# Reading a nanobody interface on an 8-oxo-dGTP diphosphatase, one variant at a time

A tryptophan in a surface loop, close to several lysines, is the most distinctive feature of this site. Around it lie a greasy strand surface and a second loop bearing phenylalanines and glycines. The protein is 8-oxo-dGTP diphosphatase from Paenibacillus sp. BC26, and the binder is a nanobody, a single antibody domain that reaches its target through three loops, CDR1, CDR2 and CDR3. Structures and outcomes alike were computed, not measured: the effect of each mutation on binding was predicted by scoring modelled interfaces.

Target: MERTSDATGCTIFDEFGRILLVHHTYGKKKWAIPGGVVESGESSWEAAVRECREEIKIEVTDLSLSGVYFLSHRDAYVFIFRANEFSGIPTPDGKEINEYAILI

Starting nanobody: DVQLVESGGGLVQPGGSLRLSCAYSGSIFLVFNADWYRQAPGKERELVAGILPGYNKVADSTNYADSVKGRFTISRDSAKNTVYLQMNSLKPEDTAVYYCNADVLSALEIYNYWGQGTQVTVSS

The two are predicted to dock like this:
Amino acid sequence: MERTSDATGCTIFDEFGRILLVHHTYGKKKWAIPGGVVESGESSWEAAVRECREEIKIEVTDLSLSGVYFLSHRDAYVFIFRANEFSGIPTPDGKEINEYAILI
Amino acid sequence: DVQLVESGGGLVQPGGSLRLSCAYSGSIFLVFNADWYRQAPGKERELVAGILPGYNKVADSTNYADSVKGRFTISRDSAKNTVYLQMNSLKPEDTAVYYCNADVLSALEIYNYWGQGTQVTVSS
């Protein structure tokens, strides 16, 4: 199985414990946490911050690592972070993301 | 990759009790909700009970169908990756196949999974 690029994402909870999800316009068009592929020259946490900014205009200012998962079918790692501090109002980018939801 | 397996069904007399379990396995990061549904022969599958795990100091939230309030209790044990349905004061109309269903974070995406079901029969 060929290795693919590692992926990263960030869980963002509001004060009521509800999680922020985004809806992709491409691929399987699934609901997901903000995130994407870790690019060359950046760490997984840098990528998580960048993806939140790019996809929904949320600036994550403090985060912690929640888990690391190896996906054998992709031969790649997925890094999951939690946003401890963040600012902004979720605003889908209109290109890769067309909706957001806060799940109760 | 993710699998939900129900257990604990069986034959019980009216007024009896059963405890159903739904065990998760696989690469699960978070569970967003877990529900018990049931389907009696010739009827549509109906929601019985749901649990929304609380995170960030928020308590779990539960909901129940009117027909089971006060008799059934949904709960979870995150250490065992298991959701339970305690069924007390069982009635013949509770006879059905019971299914668990959960929305989970696996990798970066939300997936919905169903278990295979477990039969509950309430009969004298």

Residues are numbered sequentially along each chain. The tryptophan is target W31, with K28 and K30 beside it. In the starting model, nanobody CDR3 covered this region: I110 lay against L21 and W31 and shared a backbone-to-backbone hydrogen bond with W31, L108 was paired in the same way with I33, and E109 and Y111 rested on K30. CDR2 used Y55 against F13 and V58 against F16 and G17, while L52 touched I104. In CDR1, F29 sat on S66, Y69 and I80, and F32 on I19. Each variant below was built on the running best, which at first was this starting design.

1. The first variant combined L30F in CDR1 with L105Y in CDR3. For L30F with L105Y, the model expected binding to fall, and the starting design was kept. L30 had made only light contact with target T11, F13 and I19, whereas L105 had packed against I33. Neither new aromatic side chain could be placed reliably in the model. The greater bulk of both may have suited these spots poorly, but the pair was tested together, so the loss cannot be assigned to either one.

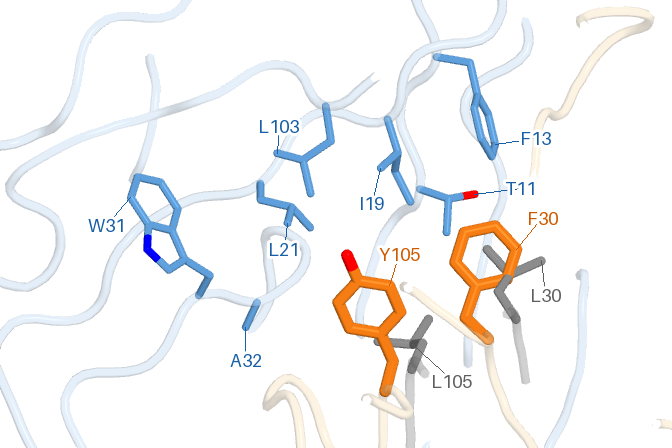
L30F and L105Y in the nanobody, with target residues T11, F13, I19, L21, W31, A32 and L103; the old side chains are gray, the new ones orange and the target's residues blue. The close-ups each come from a single predicted structure, whose polar contacts are dashed; some don't hold up in repeat predictions, and the text doesn't count them.

2. The next variant carried two CDR2 mutations, Y55I and V58N. Together they probably impaired binding, by the model's estimate, and the starting design remained the running best. Y55 had lain against target F13, and V58 against F16 and G17. Neither replacement settled into a dependable position. Y55I removed an aromatic ring and V58N put a polar group where a greasy one had been, so either change could plausibly have weakened contact with the phenylalanines; the variant does not separate them.

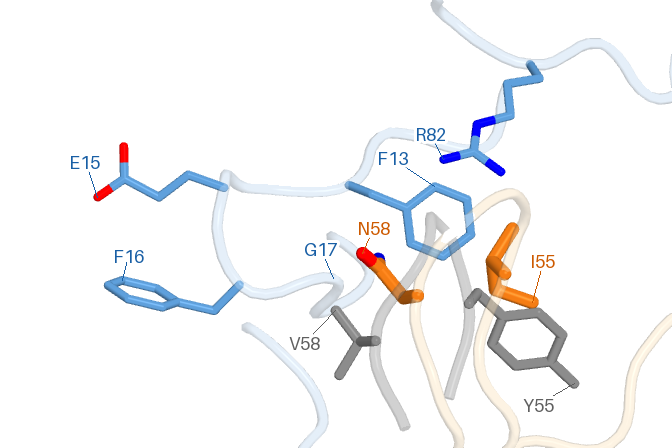
Y55I and V58N in the nanobody, near target residues F13, E15, F16, G17 and R82.

3. L52A in CDR2 was paired with E109S in CDR3. In terms of predicted binding, the pair was neither a gain nor a loss relative to the running best, which stayed as it was. Shortening L52 to alanine gave up its contact with target I104. S109 still rested on K30, as E109 had, though without the negative charge. E109 had formed no salt bridge in the starting model, which may be why losing its charge cost little there.

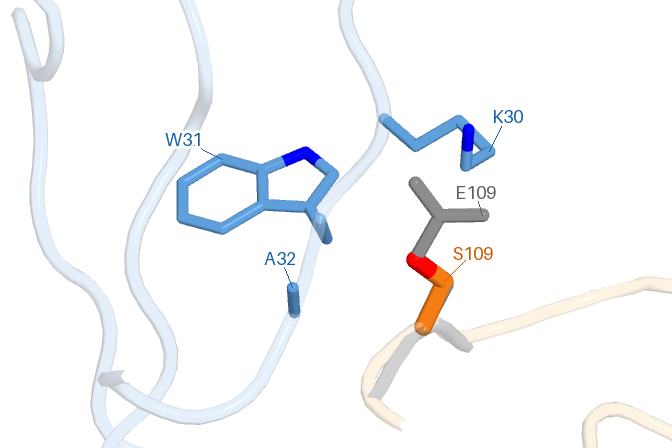
E109S in the nanobody, beside target residues K30, W31 and A32.

4. G54R in CDR2 was joined with I110V in CDR3. Relative to the running best, this pair made the predicted interaction with the target stronger, and both mutations were carried forward. G54 had made no lasting contact. R54 packed against target I104 and its side chain formed a hydrogen bond to that residue's backbone. V110, slightly smaller than isoleucine, kept the packing on L21 and W31 and the backbone pairing with W31. F32 also gained contact with L103. The new arginine contacts are a plausible source of the gain, but the mutations were not tested apart.

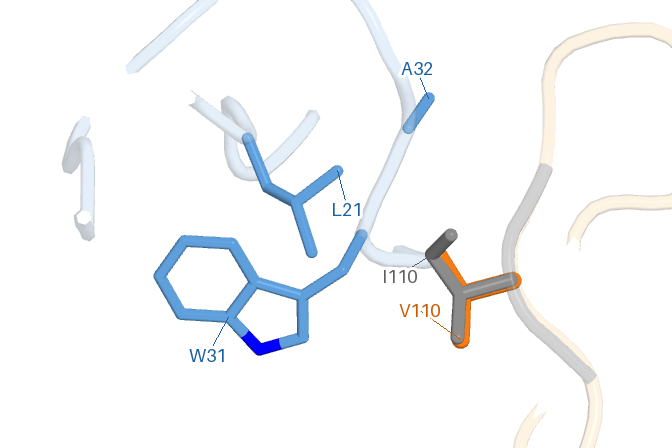
I110V in the nanobody, with target residues L21, W31 and A32.

5. The next variant made one change to that new running best, Y55F in CDR2. With F55 in place, the binder plausibly bound the target better, according to the model, and the mutation was kept. The swap removed only a hydroxyl group. F55 stayed against target F13, and its backbone now formed a hydrogen bond with the backbone of G17. Nearby, F32 moved its contact from L103 to I104, while R54 exchanged packing on I104 for packing on G17. A less polar ring probably suited the greasy neighborhood of F13.

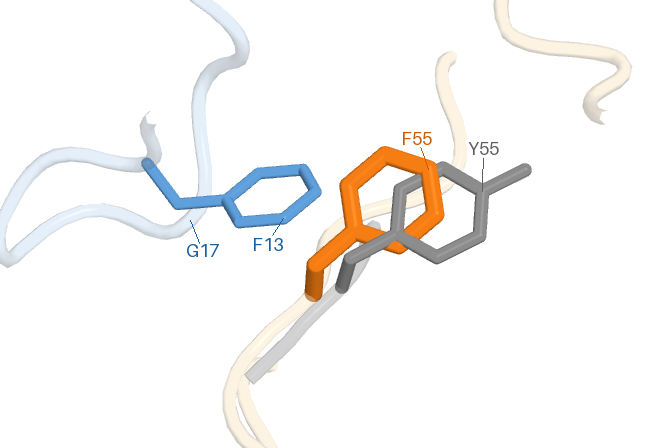
Y55F in the nanobody, with target residues F13 and G17.

6. F55M in CDR2 was combined with Y111D in CDR3. Predicted engagement of the target by this variant waned, so the running best kept F55 and Y111. M55 still touched F13 but lost the backbone hydrogen bond with G17. At the other end of the interface, D111 formed a salt bridge with target K30, and so did E109. R54 no longer packed on G17, nor V110 on W31. The new charge pairs evidently did not make up for the other changes in the model, though the variant cannot show which mutation did the harm.

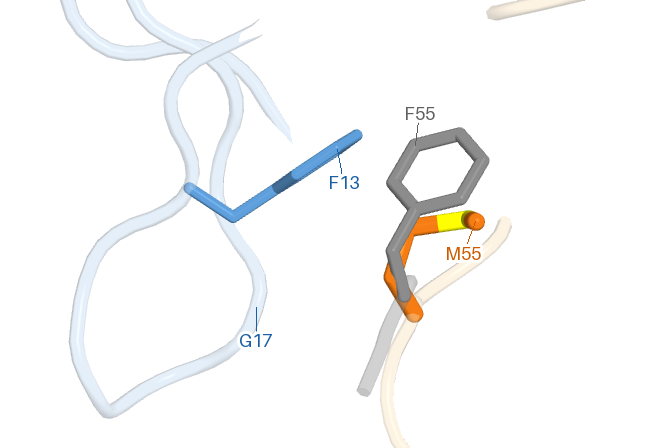
F55M in the nanobody, with target residues F13 and G17.

7. F55G was tested alone. For F55G, the model expected binding to fall, and F55 was retained. Glycine has no side chain to fill the space beside F13, and G55 made only glancing contact with F13, G17 and R82. The backbone hydrogen bond with G17 disappeared, as did F32's packing on I104 and the hydrogen bond from R54 to the backbone of I104. Because this was a single mutation, the predicted loss belongs to it: with the rest of the binder as it then was, removing this side chain was costly.

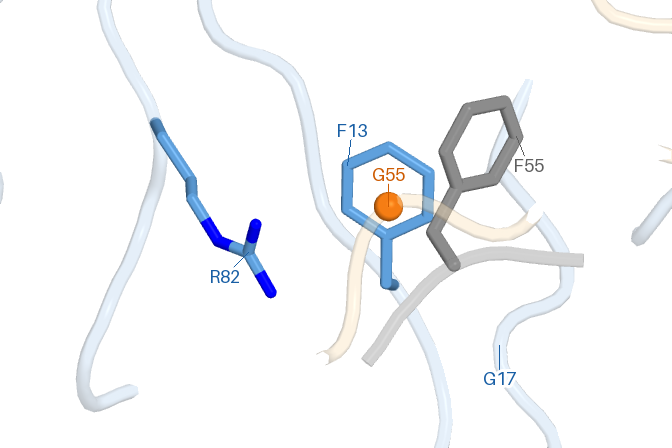
F55G in the nanobody, with target residues F13, G17 and R82.

8. F29M in CDR1 was paired with F55L in CDR2. Together they probably impaired binding, and the predicted drop was large; the running best did not change. F29 had packed against target Y69 and I80, and F55 against F13 with its backbone bonded to G17. Neither new side chain took up a reliable position. Both mutations replaced an aromatic ring with a flexible, greasy chain, a plausible reason for the less certain placement, but the two effects cannot be separated.

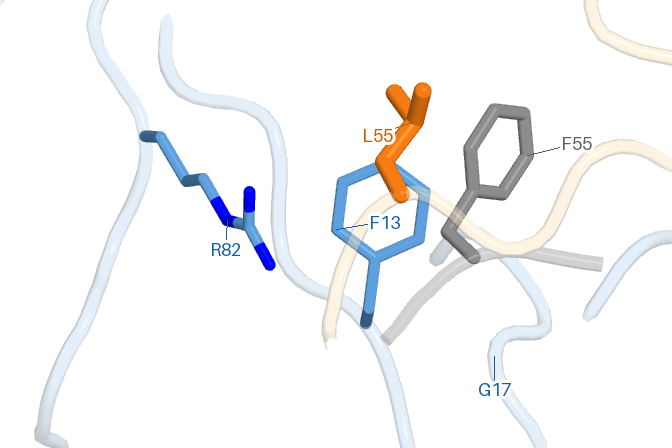
F55L in the nanobody, with target residues F13, G17 and R82.

9. The next pair was V58F in CDR2 and V110Y in CDR3. In terms of predicted binding it was a long step backward from the running best, which kept both valines. V58 had packed on target F16, but F58 held no lasting contact. Y110 kept its contacts with L21 and W31, added L103, and preserved the backbone pairing with W31. Elsewhere, F32 left I104, R54 lost its hydrogen bond to the I104 backbone, and F55 lost its bond with G17. The larger side chains may have disturbed the fit of CDR2, although no single culprit can be named.

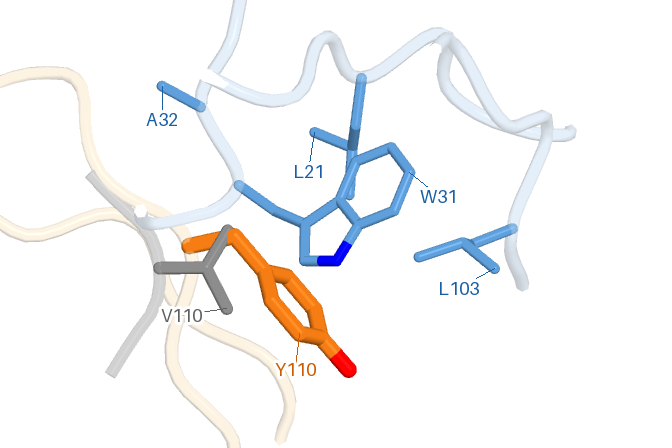
V110Y in the nanobody, with target residues L21, W31, A32 and L103.

10. F55A and V58L, both in CDR2, came next. Relative to the running best, the pair made the predicted interaction with the target weaker, and neither was adopted. A55 still reached F13 and added G17, but its backbone bond with G17 was gone. L58 remained against F16, as V58 had been. L52 regained contact with I104, while F32 lost its own contact there and R54 its hydrogen bond to that residue's backbone. The lost hydrogen bonds fit the decline, but they do not show whether A55 or L58 was responsible.

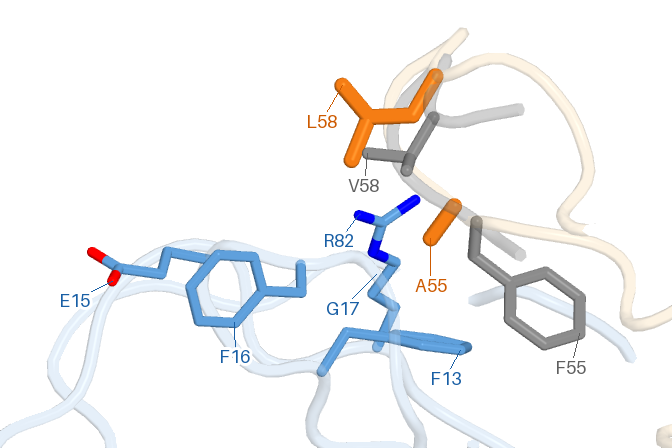
F55A and V58L in the nanobody, near target residues F13, E15, F16, G17 and R82.

11. A107F, in CDR3, was tested alone. With F107 in place, the binder plausibly bound the target just as well as before, by the model's reckoning, and A107 was kept. The alanine had brushed against L71, V78 and I80. The phenylalanine packed more firmly on Y69 and L71, as might be expected of a large aromatic side chain on a greasy strand surface. The contacts do not explain why this extra packing brought no predicted gain.

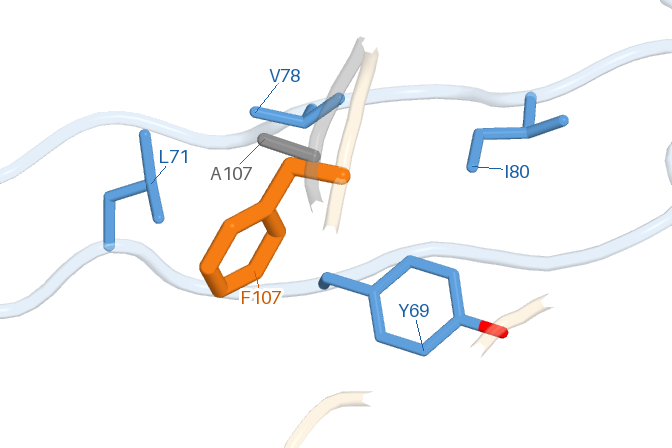
A107F in the nanobody, with target residues Y69, L71, V78 and I80.

12. F29V in CDR1 was combined with R54D in CDR2. Predicted engagement of the target waned, and the running best kept F29 and R54. V29 maintained the contacts with Y69 and I80 that F29 had made. R54, by contrast, had packed on G17 and R18 and bonded to the backbone of I104, and D54 held no lasting contact at all. L52 regained I104, but F55 lost its backbone bond with G17. The contacts point toward R54D as the likelier cause, since its shorter, oppositely charged side chain lost everything the arginine had held; this remains an inference.

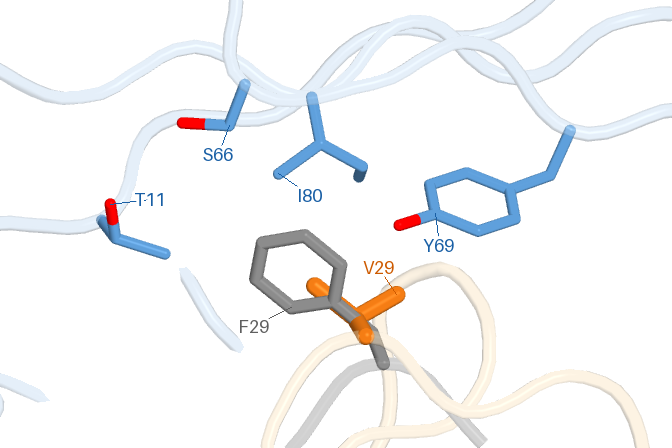
F29V in the nanobody, with target residues T11, S66, Y69 and I80.

13. F32I in CDR1 was paired with F55A in CDR2. For this pair, the model expected binding to rise, and both mutations entered the running best. F32 had packed on L21 and I104; I32 packed on I19 instead. A55 touched F13 and G17 and kept the backbone hydrogen bond with G17 that had been missing when A55 was paired with L58. A107 also gained contact with V78. The smaller side chains may have allowed a closer fit between these loops and the target, but the credit belongs to the pair.

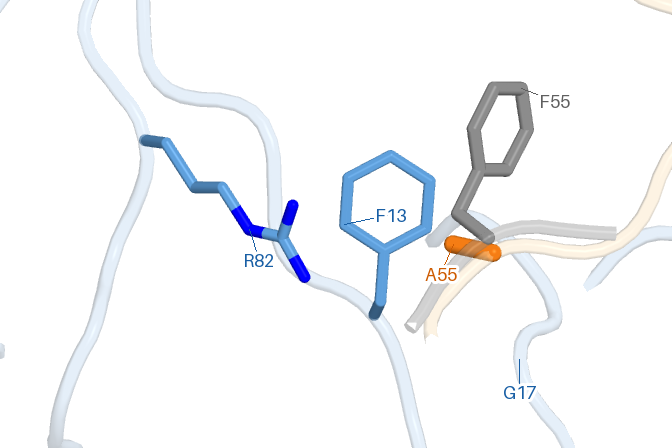
F55A in the nanobody, with target residues F13, G17 and R82.

14. The next variant returned phenylalanine to position 55, as A55F, and added V58D, also in CDR2. The pair probably impaired binding, by prediction, and A55 and V58 stayed. F55 packed on F13, kept its backbone bond with G17 and gained another from its backbone to R82. D58, however, lost V58's contact with F16, as might be expected when a charge replaces a greasy side chain beside a phenylalanine. N56 exchanged its hydrogen bond to R82 for one to the backbone of E15, and R54 no longer packed on G17. The share owed to each mutation is unknown.

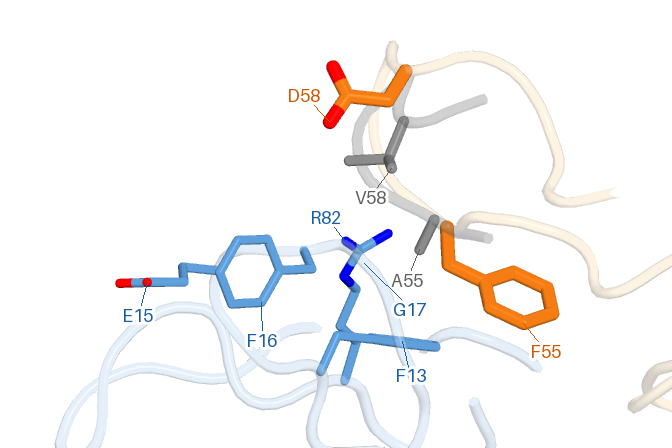
A55F and V58D in the nanobody, near target residues F13, E15, F16, G17 and R82.

15. F29V in CDR1 returned, this time with Y111E in CDR3. In terms of predicted binding, the pair was an improvement over the running best, and both mutations were carried forward. F29 had touched T11, S66, Y69 and I80; V29 kept only Y69 and I80. E111 stayed against K30 and added a salt bridge to it, while E109 formed another with K28. A107 lost its contact with V78. Negative charge facing the lysines offers a reasonable explanation for the gain, though F29V was not tested separately.

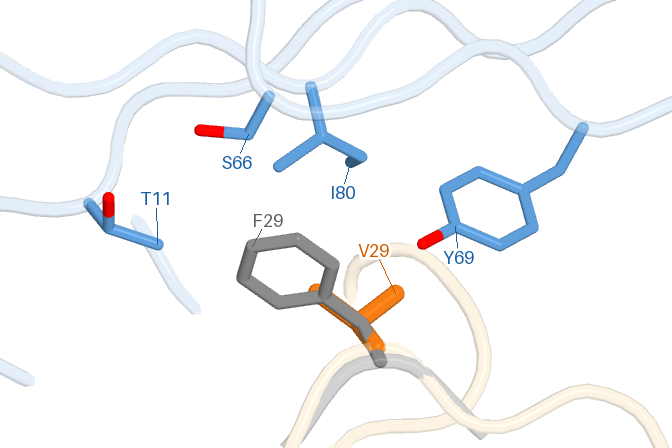
F29V in the nanobody, with target residues T11, S66, Y69 and I80.

16. N56Q, in CDR2, was tested alone. Relative to the running best, it made the predicted interaction with the target weaker, and N56 was kept. N56 had formed a hydrogen bond to target R82. Q56, longer by one carbon, packed on F13 and G17 instead and lost that bond. The salt bridge between E109 and K28 also disappeared. The same polar group on a longer side chain evidently did not serve here, and the lost polar contacts are the likeliest reason.

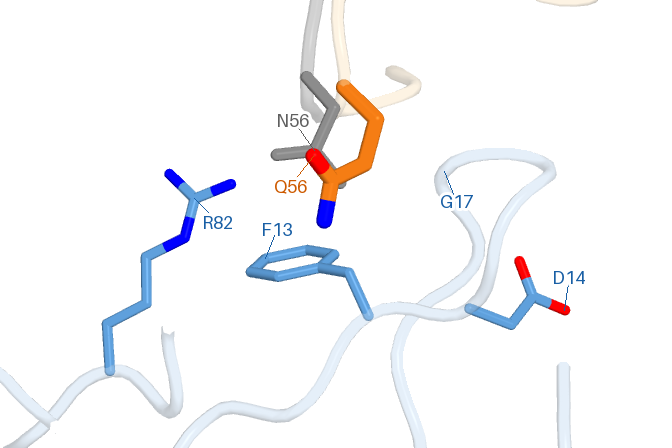
N56Q in the nanobody, with target residues F13, D14, G17 and R82.

The overall best was therefore the design from variant 15, which carried F29V, F32I, G54R, Y55A, I110V and Y111E relative to the start. It was predicted to bind far better than the starting nanobody, though whether it binds in reality is unknown.

Final nanobody: DVQLVESGGGLVQPGGSLRLSCAYSGSIVLVINADWYRQAPGKERELVAGILPRANKVADSTNYADSVKGRFTISRDSAKNTVYLQMNSLKPEDTAVYYCNADVLSALEVENYWGQGTQVTVSS

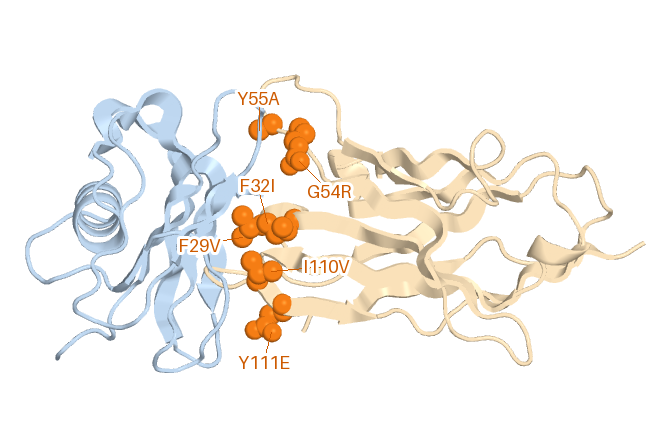
The whole final complex, with the target in pale blue, the nanobody in pale orange and the side chains that differ from the start shown as orange spheres.

What this target wants from a binder, as far as the predictions go, is a greasy center with charge placed at its edges. In CDR3, L105, L108 and V110 carry the center, against I33, W31 and their neighbors. A compact greasy side chain at 110 is favored, while tyrosine at 105 or 110 appeared only in weaker pairs. Beside them, the lysines favor acids: E111 faces K30 and E109 faces K28. Charge alone is not enough, since D111 also reached K30 in a variant that fared worse alongside F55M.

In CDR2, the predictions favor arginine at 54, which reaches G17, R18 and the backbone of I104, and asparagine at 56, which reaches R82. Valine suits position 58, against F16; asparagine, aspartate, leucine and phenylalanine there all belonged to weaker variants, though never alone. Position 55 depends on its surroundings: phenylalanine served well beside F32, alanine beside I32, and glycine was poor when tested alone. In CDR1, modest greasy side chains at 29 and 32 are favored against Y69, I80, I19 and I104, again on the evidence of pairs. The things to avoid are polar or charged groups facing F16, an acid at 54, and the assumption that more bulk means better binding: A107F added contact without any predicted gain.